The target is a DUF6697 family protein from Acidovorax.

Target sequence: MTKPFRIGSYYTRDEISARLGGTKQWYLPTVDSKVVAVCLRKEHNPKAPNVVLCGSGPKIAKTGEWLAAATWTLPVFVKEAENRWRYCGRYKVASSCTSGPIFKREIAGHENPGSITRVVFLKRAFK

Starting binder sequence: NGEYNITEKEVLALQAKMEKMSDEEAAKFVKEAEKKGDPSYPAAKDLLIDMVGYKEVDKLMSQ

All structures and effects described here are computed predictions, not measurements, and may differ from real binding.

## D50M

In a word, the prediction for D50M is worse. In the starting design, which is the first template, Asp50 of helix 3 lies against the target's Pro4 and Phe5, forms a salt bridge with its Arg90, and hydrogen-bonds through the backbone to its Arg19. Methionine cannot supply the charge pair, a likely reason why the variant has no reliably modelled placement.

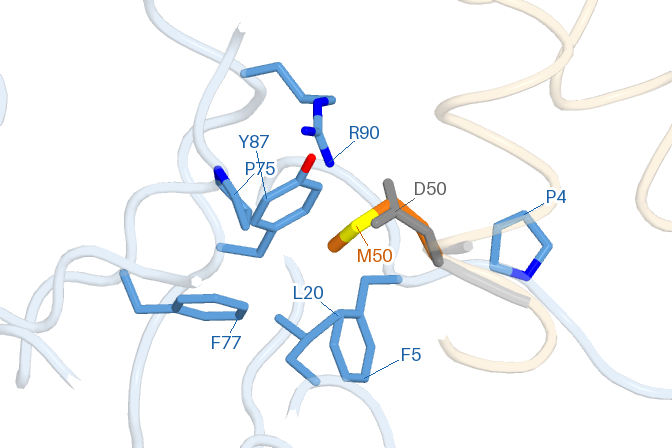
D50M near target Pro4, Phe5, Tyr87 and Arg90, with the old side chain gray, the new one orange and target residues blue. Here and below, any dashes link polar atoms that lie close in one sampled model; the discussion ignores those that don't recur across predictions.

## M51F

The predicted effect of M51F on binding is strongly negative. Met51, also in helix 3, rests on the target's Lys3 and Pro4, whereas the Phe51 variant cannot be positioned with confidence. A flexible methionine may mold itself to this loop in a way that a rigid ring cannot.

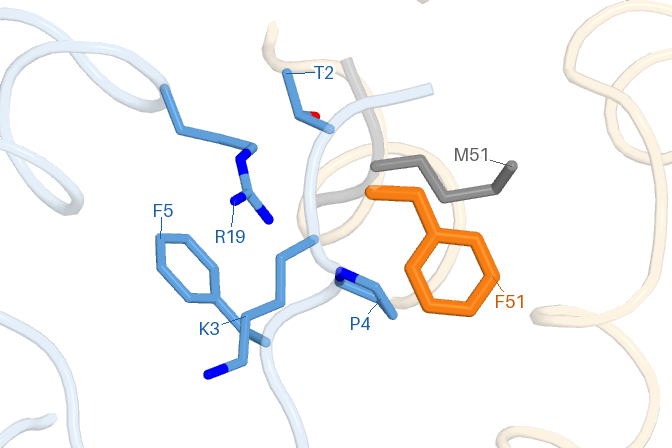
M51F beside target Lys3, Pro4 and Phe5.

## Y4F+E19I+V52M+Y54M

Once Y4F+E19I+V52M+Y54M is made, the binder is expected to grip far more loosely than the template. Binder Tyr4 contacts target Thr73, Ala125 and Phe126, binder Glu19 pairs with target Arg6, and binder Tyr54 covers target Val36, while binder Val52 is peripheral. Isoleucine removes a charge pair and methionine replaces an aromatic ring, but without a dependable model of the complex neither can be singled out.

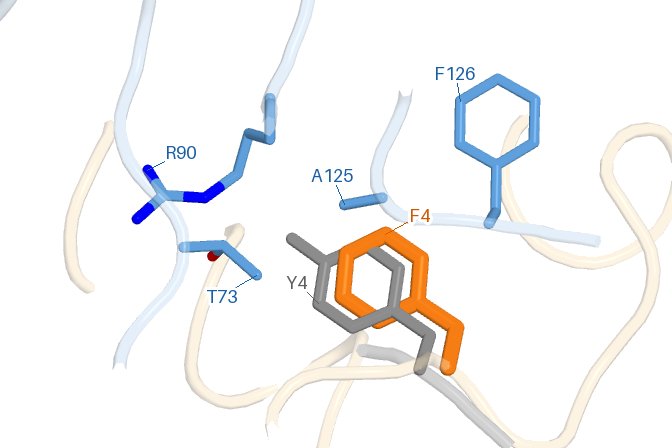
Y4F with target Thr73, Arg90, Ala125 and Phe126.

## E8L

E8L is classed as affinity-enhancing in the prediction, and the variant becomes the template. Glu8 of helix 1 forms a salt bridge with target Arg124 and leans on target Phe126. Leucine gives up the bridge and keeps the ring contact, while binder Tyr4 loses touch with target Thr73. The gain suggests that a nonpolar neighbor for Phe126 is worth more than this ion pair, which may have to compete with water.

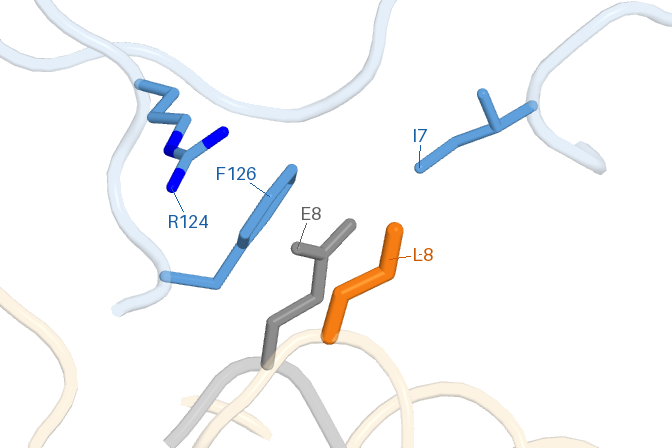
E8L with target Ile7, Arg124 and Phe126.

## E3K+E19Y+V52A+Y54F

In essence, E3K+E19Y+V52A+Y54F pushes predicted binding sharply downward, and the binder's position becomes uncertain. Its Glu3 and Glu19 previously paired with target Lys92 and Arg6. Lysine now offers a like charge to the first, and tyrosine no charge to the second. These seem larger disturbances than shortening binder Val52 or removing the hydroxyl of binder Tyr54, though the effects are not separated.

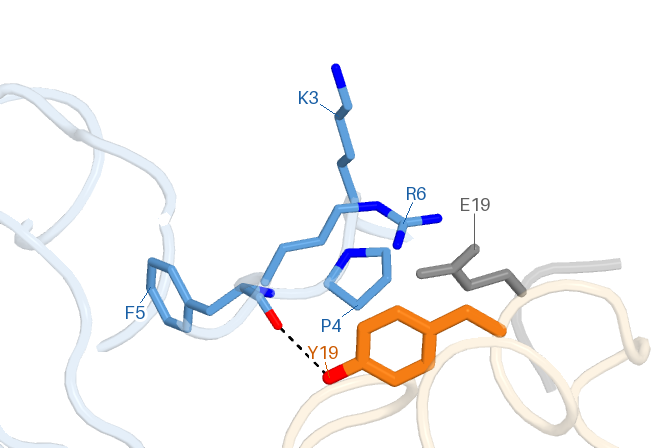
E19Y with target Lys3, Pro4, Phe5 and Arg6.

## D50P

Summed up briefly, the forecast for D50P is much worse, with no convincing bound arrangement. Proline removes the carboxylate facing target Arg90. It also lacks an amide hydrogen and may distort helix 3 just where the binder's backbone bonds to target Arg19.

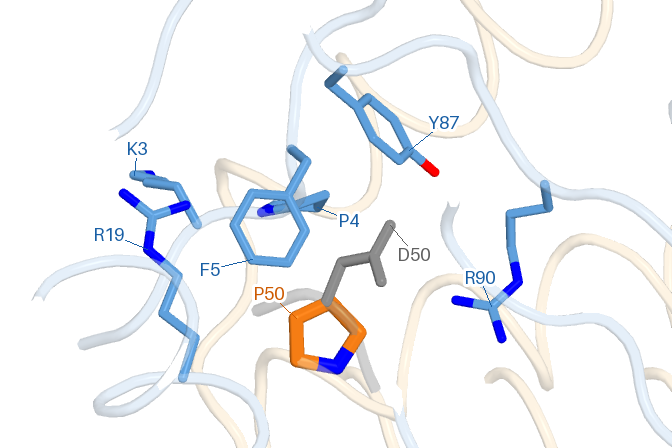
D50P among target Pro4, Phe5, Arg19, Tyr87 and Arg90.

## E19G+L47I+M51L+Y54H

The computed effect of E19G+L47I+M51L+Y54H is strongly negative. The binder's Glu19, Leu47 and Met51 all converge on target Pro4, and its Tyr54 meets target Val36. Glycine deletes one side chain, isoleucine and leucine reshape the other two, and histidine offers the valine a more polar ring. The model no longer settles on a complex, perhaps because so much of the surface around Pro4 changes together.

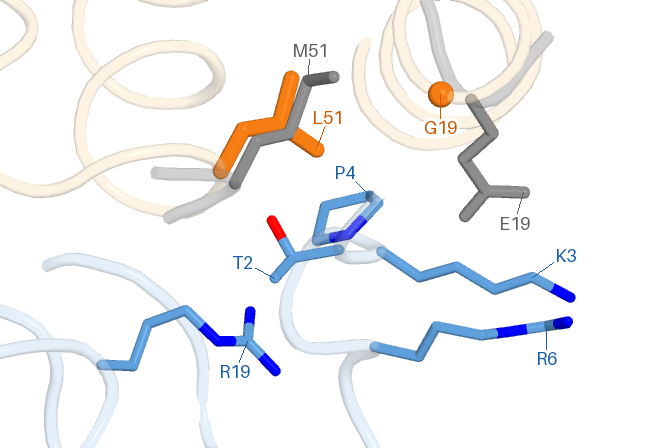
M51L and E19G near target Lys3, Pro4 and Arg6.

## Y4H+I6L+D50N+Y54H

With Y4H+I6L+D50N+Y54H in place, the modelled grip is much weaker than the template's, and the docking is unreliable. Binder Tyr4 and Ile6 had made main-chain hydrogen bonds with target Ala125 and Lys127, which the new residues could in principle retain. However, both histidines offer less nonpolar surface than tyrosine, and asparagine keeps the shape of binder Asp50 without its charge. Any of these differences may contribute.

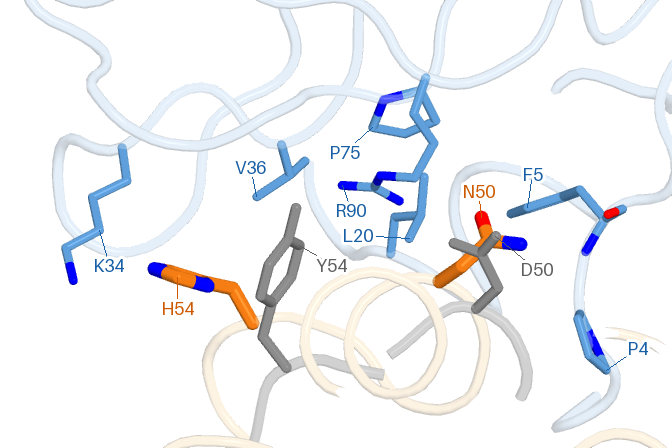
D50N and Y54H with target Pro4, Phe5, Val36 and Arg90.

## I6L+L8R+E19I+Y54I

The computed annotation for I6L+L8R+E19I+Y54I is strongly affinity-reducing. Arginine replaces the leucine on target Phe126 and brings a positive charge near target Arg124, while Ile19 of the binder cannot pair with target Arg6. Both are plausible liabilities, but the variant gives no trustworthy structure, and the substitutions at binder positions 6 and 54 may also matter.

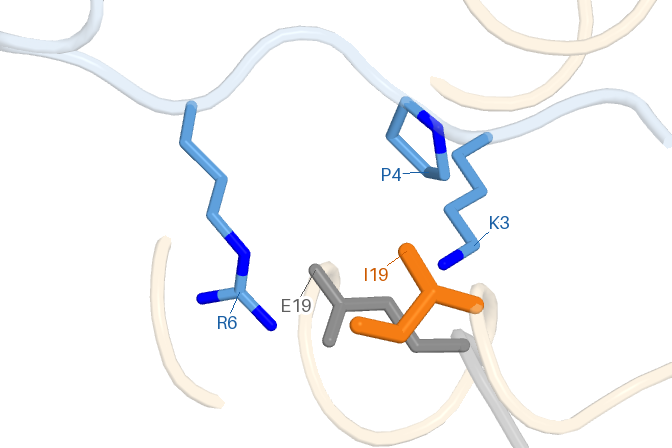
E19I facing target Lys3, Pro4 and Arg6.

## G2Y+E3K+E19W+K20Y

Put simply, G2Y+E3K+E19W+K20Y drives expected binding far downward and leaves the complex unresolved. Large rings replace binder Gly2, whose backbone bonds to target Thr71, as well as binder Glu19 and the marginal Lys20. The acids that paired with target Lys92 and Arg6 are both gone, so lost charge complementarity and crowding are each possible causes.

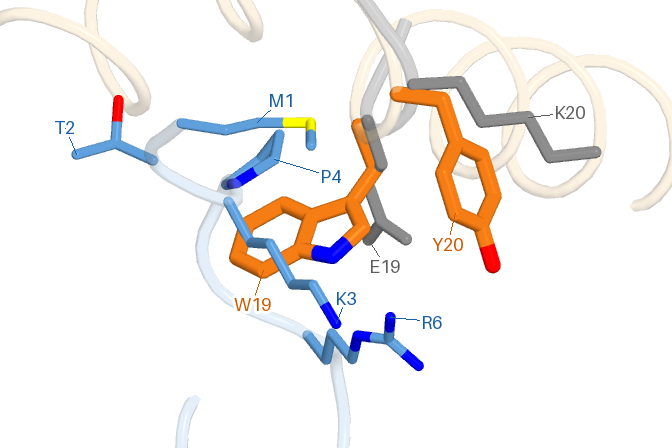
E19W and K20Y, overlaid on the earlier design's pose, near target Met1, Lys3, Pro4 and Arg6.

## D50F

The short verdict on D50F is a much worse prediction, without a credible binding geometry. Phenylalanine might seem a natural partner for target Pro4 and Phe5, but it cannot balance target Arg90. Together with methionine and proline, it suggests that nonpolar surface is no replacement for the acid here.

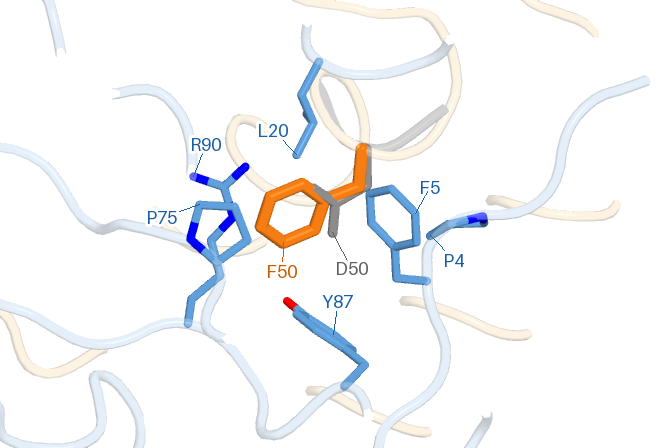
D50F, superimposed on the earlier design's pose, among target Pro4, Phe5, Tyr87 and Arg90.

## L8E+E19D+E34K+L47V

The effect of L8E+E19D+E34K+L47V on modelled binding is strongly negative, although many contacts survive. Binder Glu8 recovers the bridge to target Arg124, binder Asp19 still pairs with target Arg6, and binder Val47 still meets target Pro4. Binder position 34 stays out of the interface. The binder's Tyr4 even regains target Thr73, and its Asp50 gains a hydrogen bond to target Tyr87.

Binder Gln15, however, loses both its contact with target Pro4 and its hydrogen bond to the backbone of target Phe5. That loss, along with the reversal of E8L, may explain the decline.

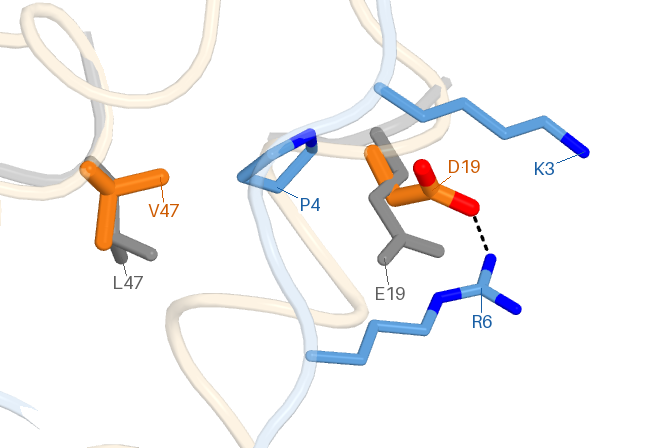
E19D and L47V around target Lys3, Pro4 and Arg6.

## L47F

Once L47F is made, the binder is predicted to hold the target more loosely than the template does. Phe47 in helix 3 touches target Pro4 just as leucine does, and the binder's Gln15 and Met51 pick up contacts with target Arg6 and Lys3, respectively. The contacts do not explain the decline; the larger ring may simply fit less well.

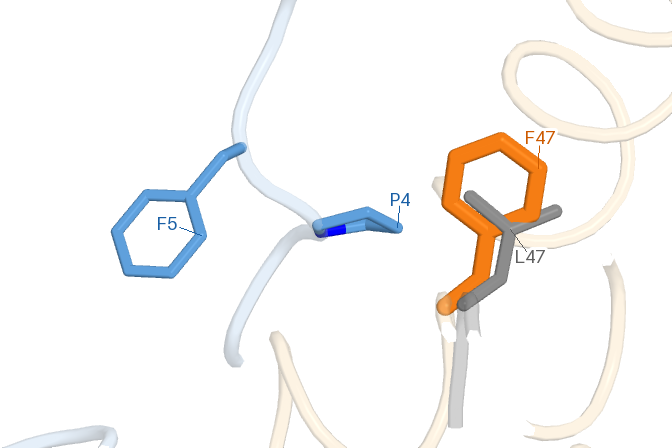
L47F beside target Pro4 and Phe5.

## M21L

M21L is annotated as affinity-neutral in the prediction, so the template stays. Binder Met21, in a loop, only grazes target Met1, and leucine finds no lasting partner. The main-chain bond between binder Gly2 and target Thr71 also disappears, suggesting that it contributes little.

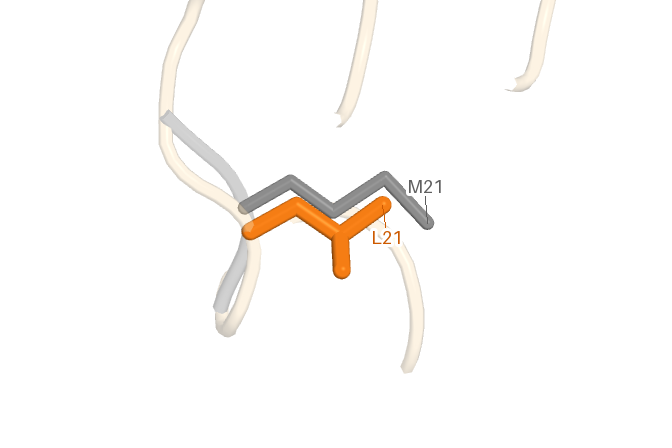
M21L, with no target residue near enough to be shown.

## K20R

Essentially, K20R leaves predicted binding where it is and is not carried forward. Lysine and arginine at this helix 1 position both just brush target Met1. Exchanging one long cation for another at the rim apparently offers the target nothing new.

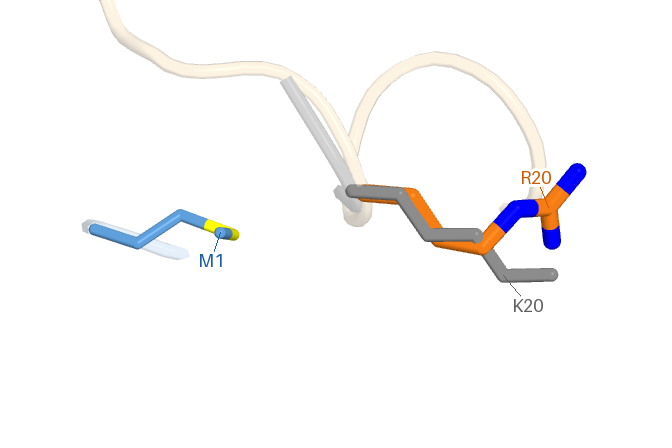
K20R near target Met1.

## E3V+L8Y+Q15L+D50Y

In brief, E3V+L8Y+Q15L+D50Y is predicted to be far worse, with no well-defined complex. It removes the acids facing target Lys92 and Arg90, takes away the amide that bonds to target Phe5, and puts a larger ring beside target Phe126. Lost polar pairing is a likely cause, but no single substitution can be blamed from this variant.

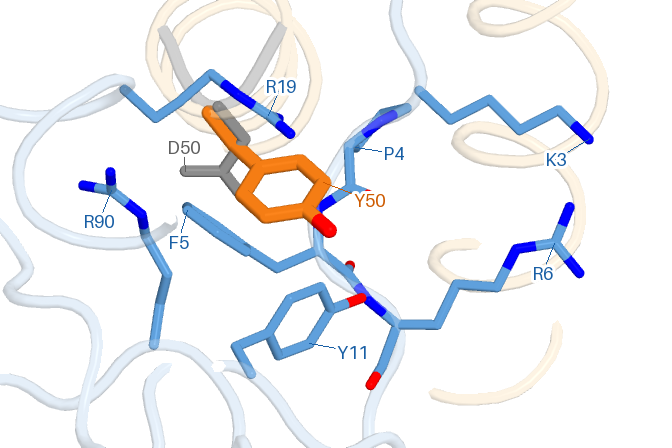
D50Y, placed on the earlier design's pose, with target Pro4, Phe5, Arg19 and Arg90.

## Q15L

The expected effect of Q15L alone is strongly negative, and the binder is again not placed reliably. Gln15 in helix 1 lies on target Pro4 and hydrogen-bonds to the main chain of target Phe5. Leucine is similar in size but cannot make that bond, and may leave a backbone polar group covered without a partner.

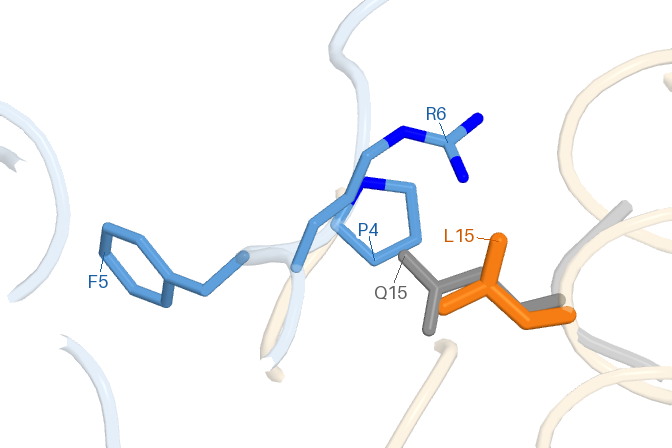
Q15L against target Pro4, Phe5 and Arg6.

## G2T+I6Y+D23Q+D50E

Once G2T+I6Y+D23Q+D50E is made, the binder is expected to grip far more tightly than the template, and all four substitutions are kept. Binder Glu50 preserves the aspartate's contacts, including the salt bridge to target Arg90. It also lies against target Tyr87 and hydrogen-bonds to both that residue and the backbone of target Phe5.

Binder Tyr6 retains the main-chain bond to target Lys127, and binder Tyr4 gains contact with target Arg90. The binder's Thr2 and Gln23 have no steady partners, so the bond to target Thr71 is lost. The longer reach of glutamate is the most plausible source of the gain, but D50E is not tested alone.

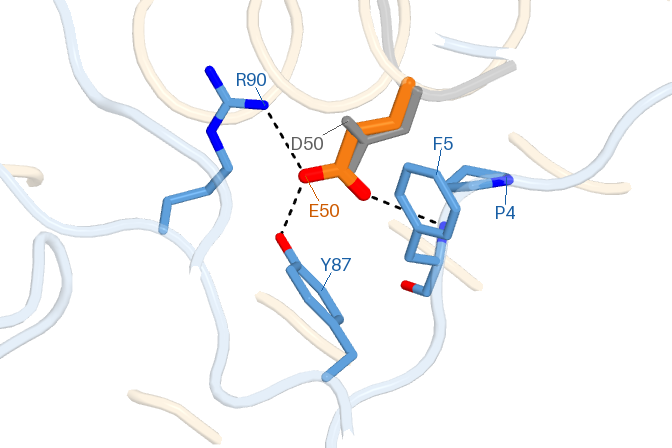
D50E with target Pro4, Phe5, Tyr87 and Arg90.

## What the predictions favor

The best design overall carries G2T+I6Y+E8L+D23Q+D50E. It has a confidently modelled interface and is predicted to bind far better than the starting design.

Final binder sequence: NTEYNYTLKEVLALQAKMEKMSQEEAAKFVKEAEKKGDPSYPAAKDLLIEMVGYKEVDKLMSQ

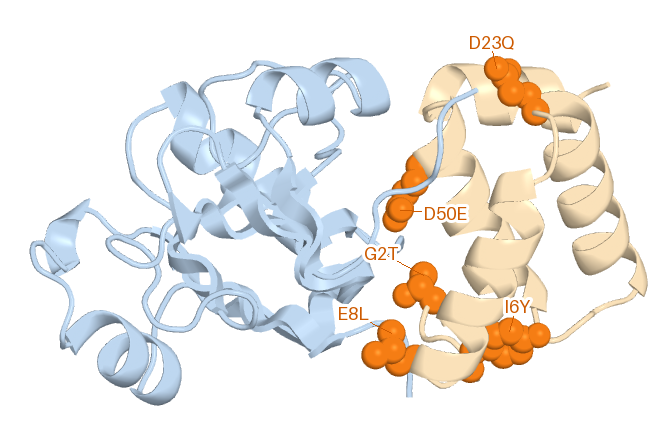
The whole final complex, with the target pale blue, the binder pale orange and side chains that differ from the start as orange spheres.

The predictions favor a binder that surrounds target Pro4 while satisfying the polar groups nearby. Binder position 50 calls for an acid facing target Arg90, with glutamate also reaching target Tyr87 and the Phe5 backbone. Binder position 15 favors glutamine, which bonds to that same backbone. The binder's Leu47 and Met51 supply aliphatic cover for the proline.

A second patch involves target Ala125 through Lys127. The binder's Tyr4 and Tyr6 make main-chain bonds there, its Asn5 and Thr7 engage Lys127, and its position 8 prefers leucine to glutamate against Phe126.

The binder's Glu3, Glu19 and Asp46 pair with target Lys92, Arg6 and Arg90, respectively, and its Tyr54 covers target Val36. These look worth keeping, although none is varied alone. The predictions argue against nonpolar residues at binder positions 15 and 50 and against phenylalanine at 47 or 51, while conservative substitutions at 20 and 21 make little difference.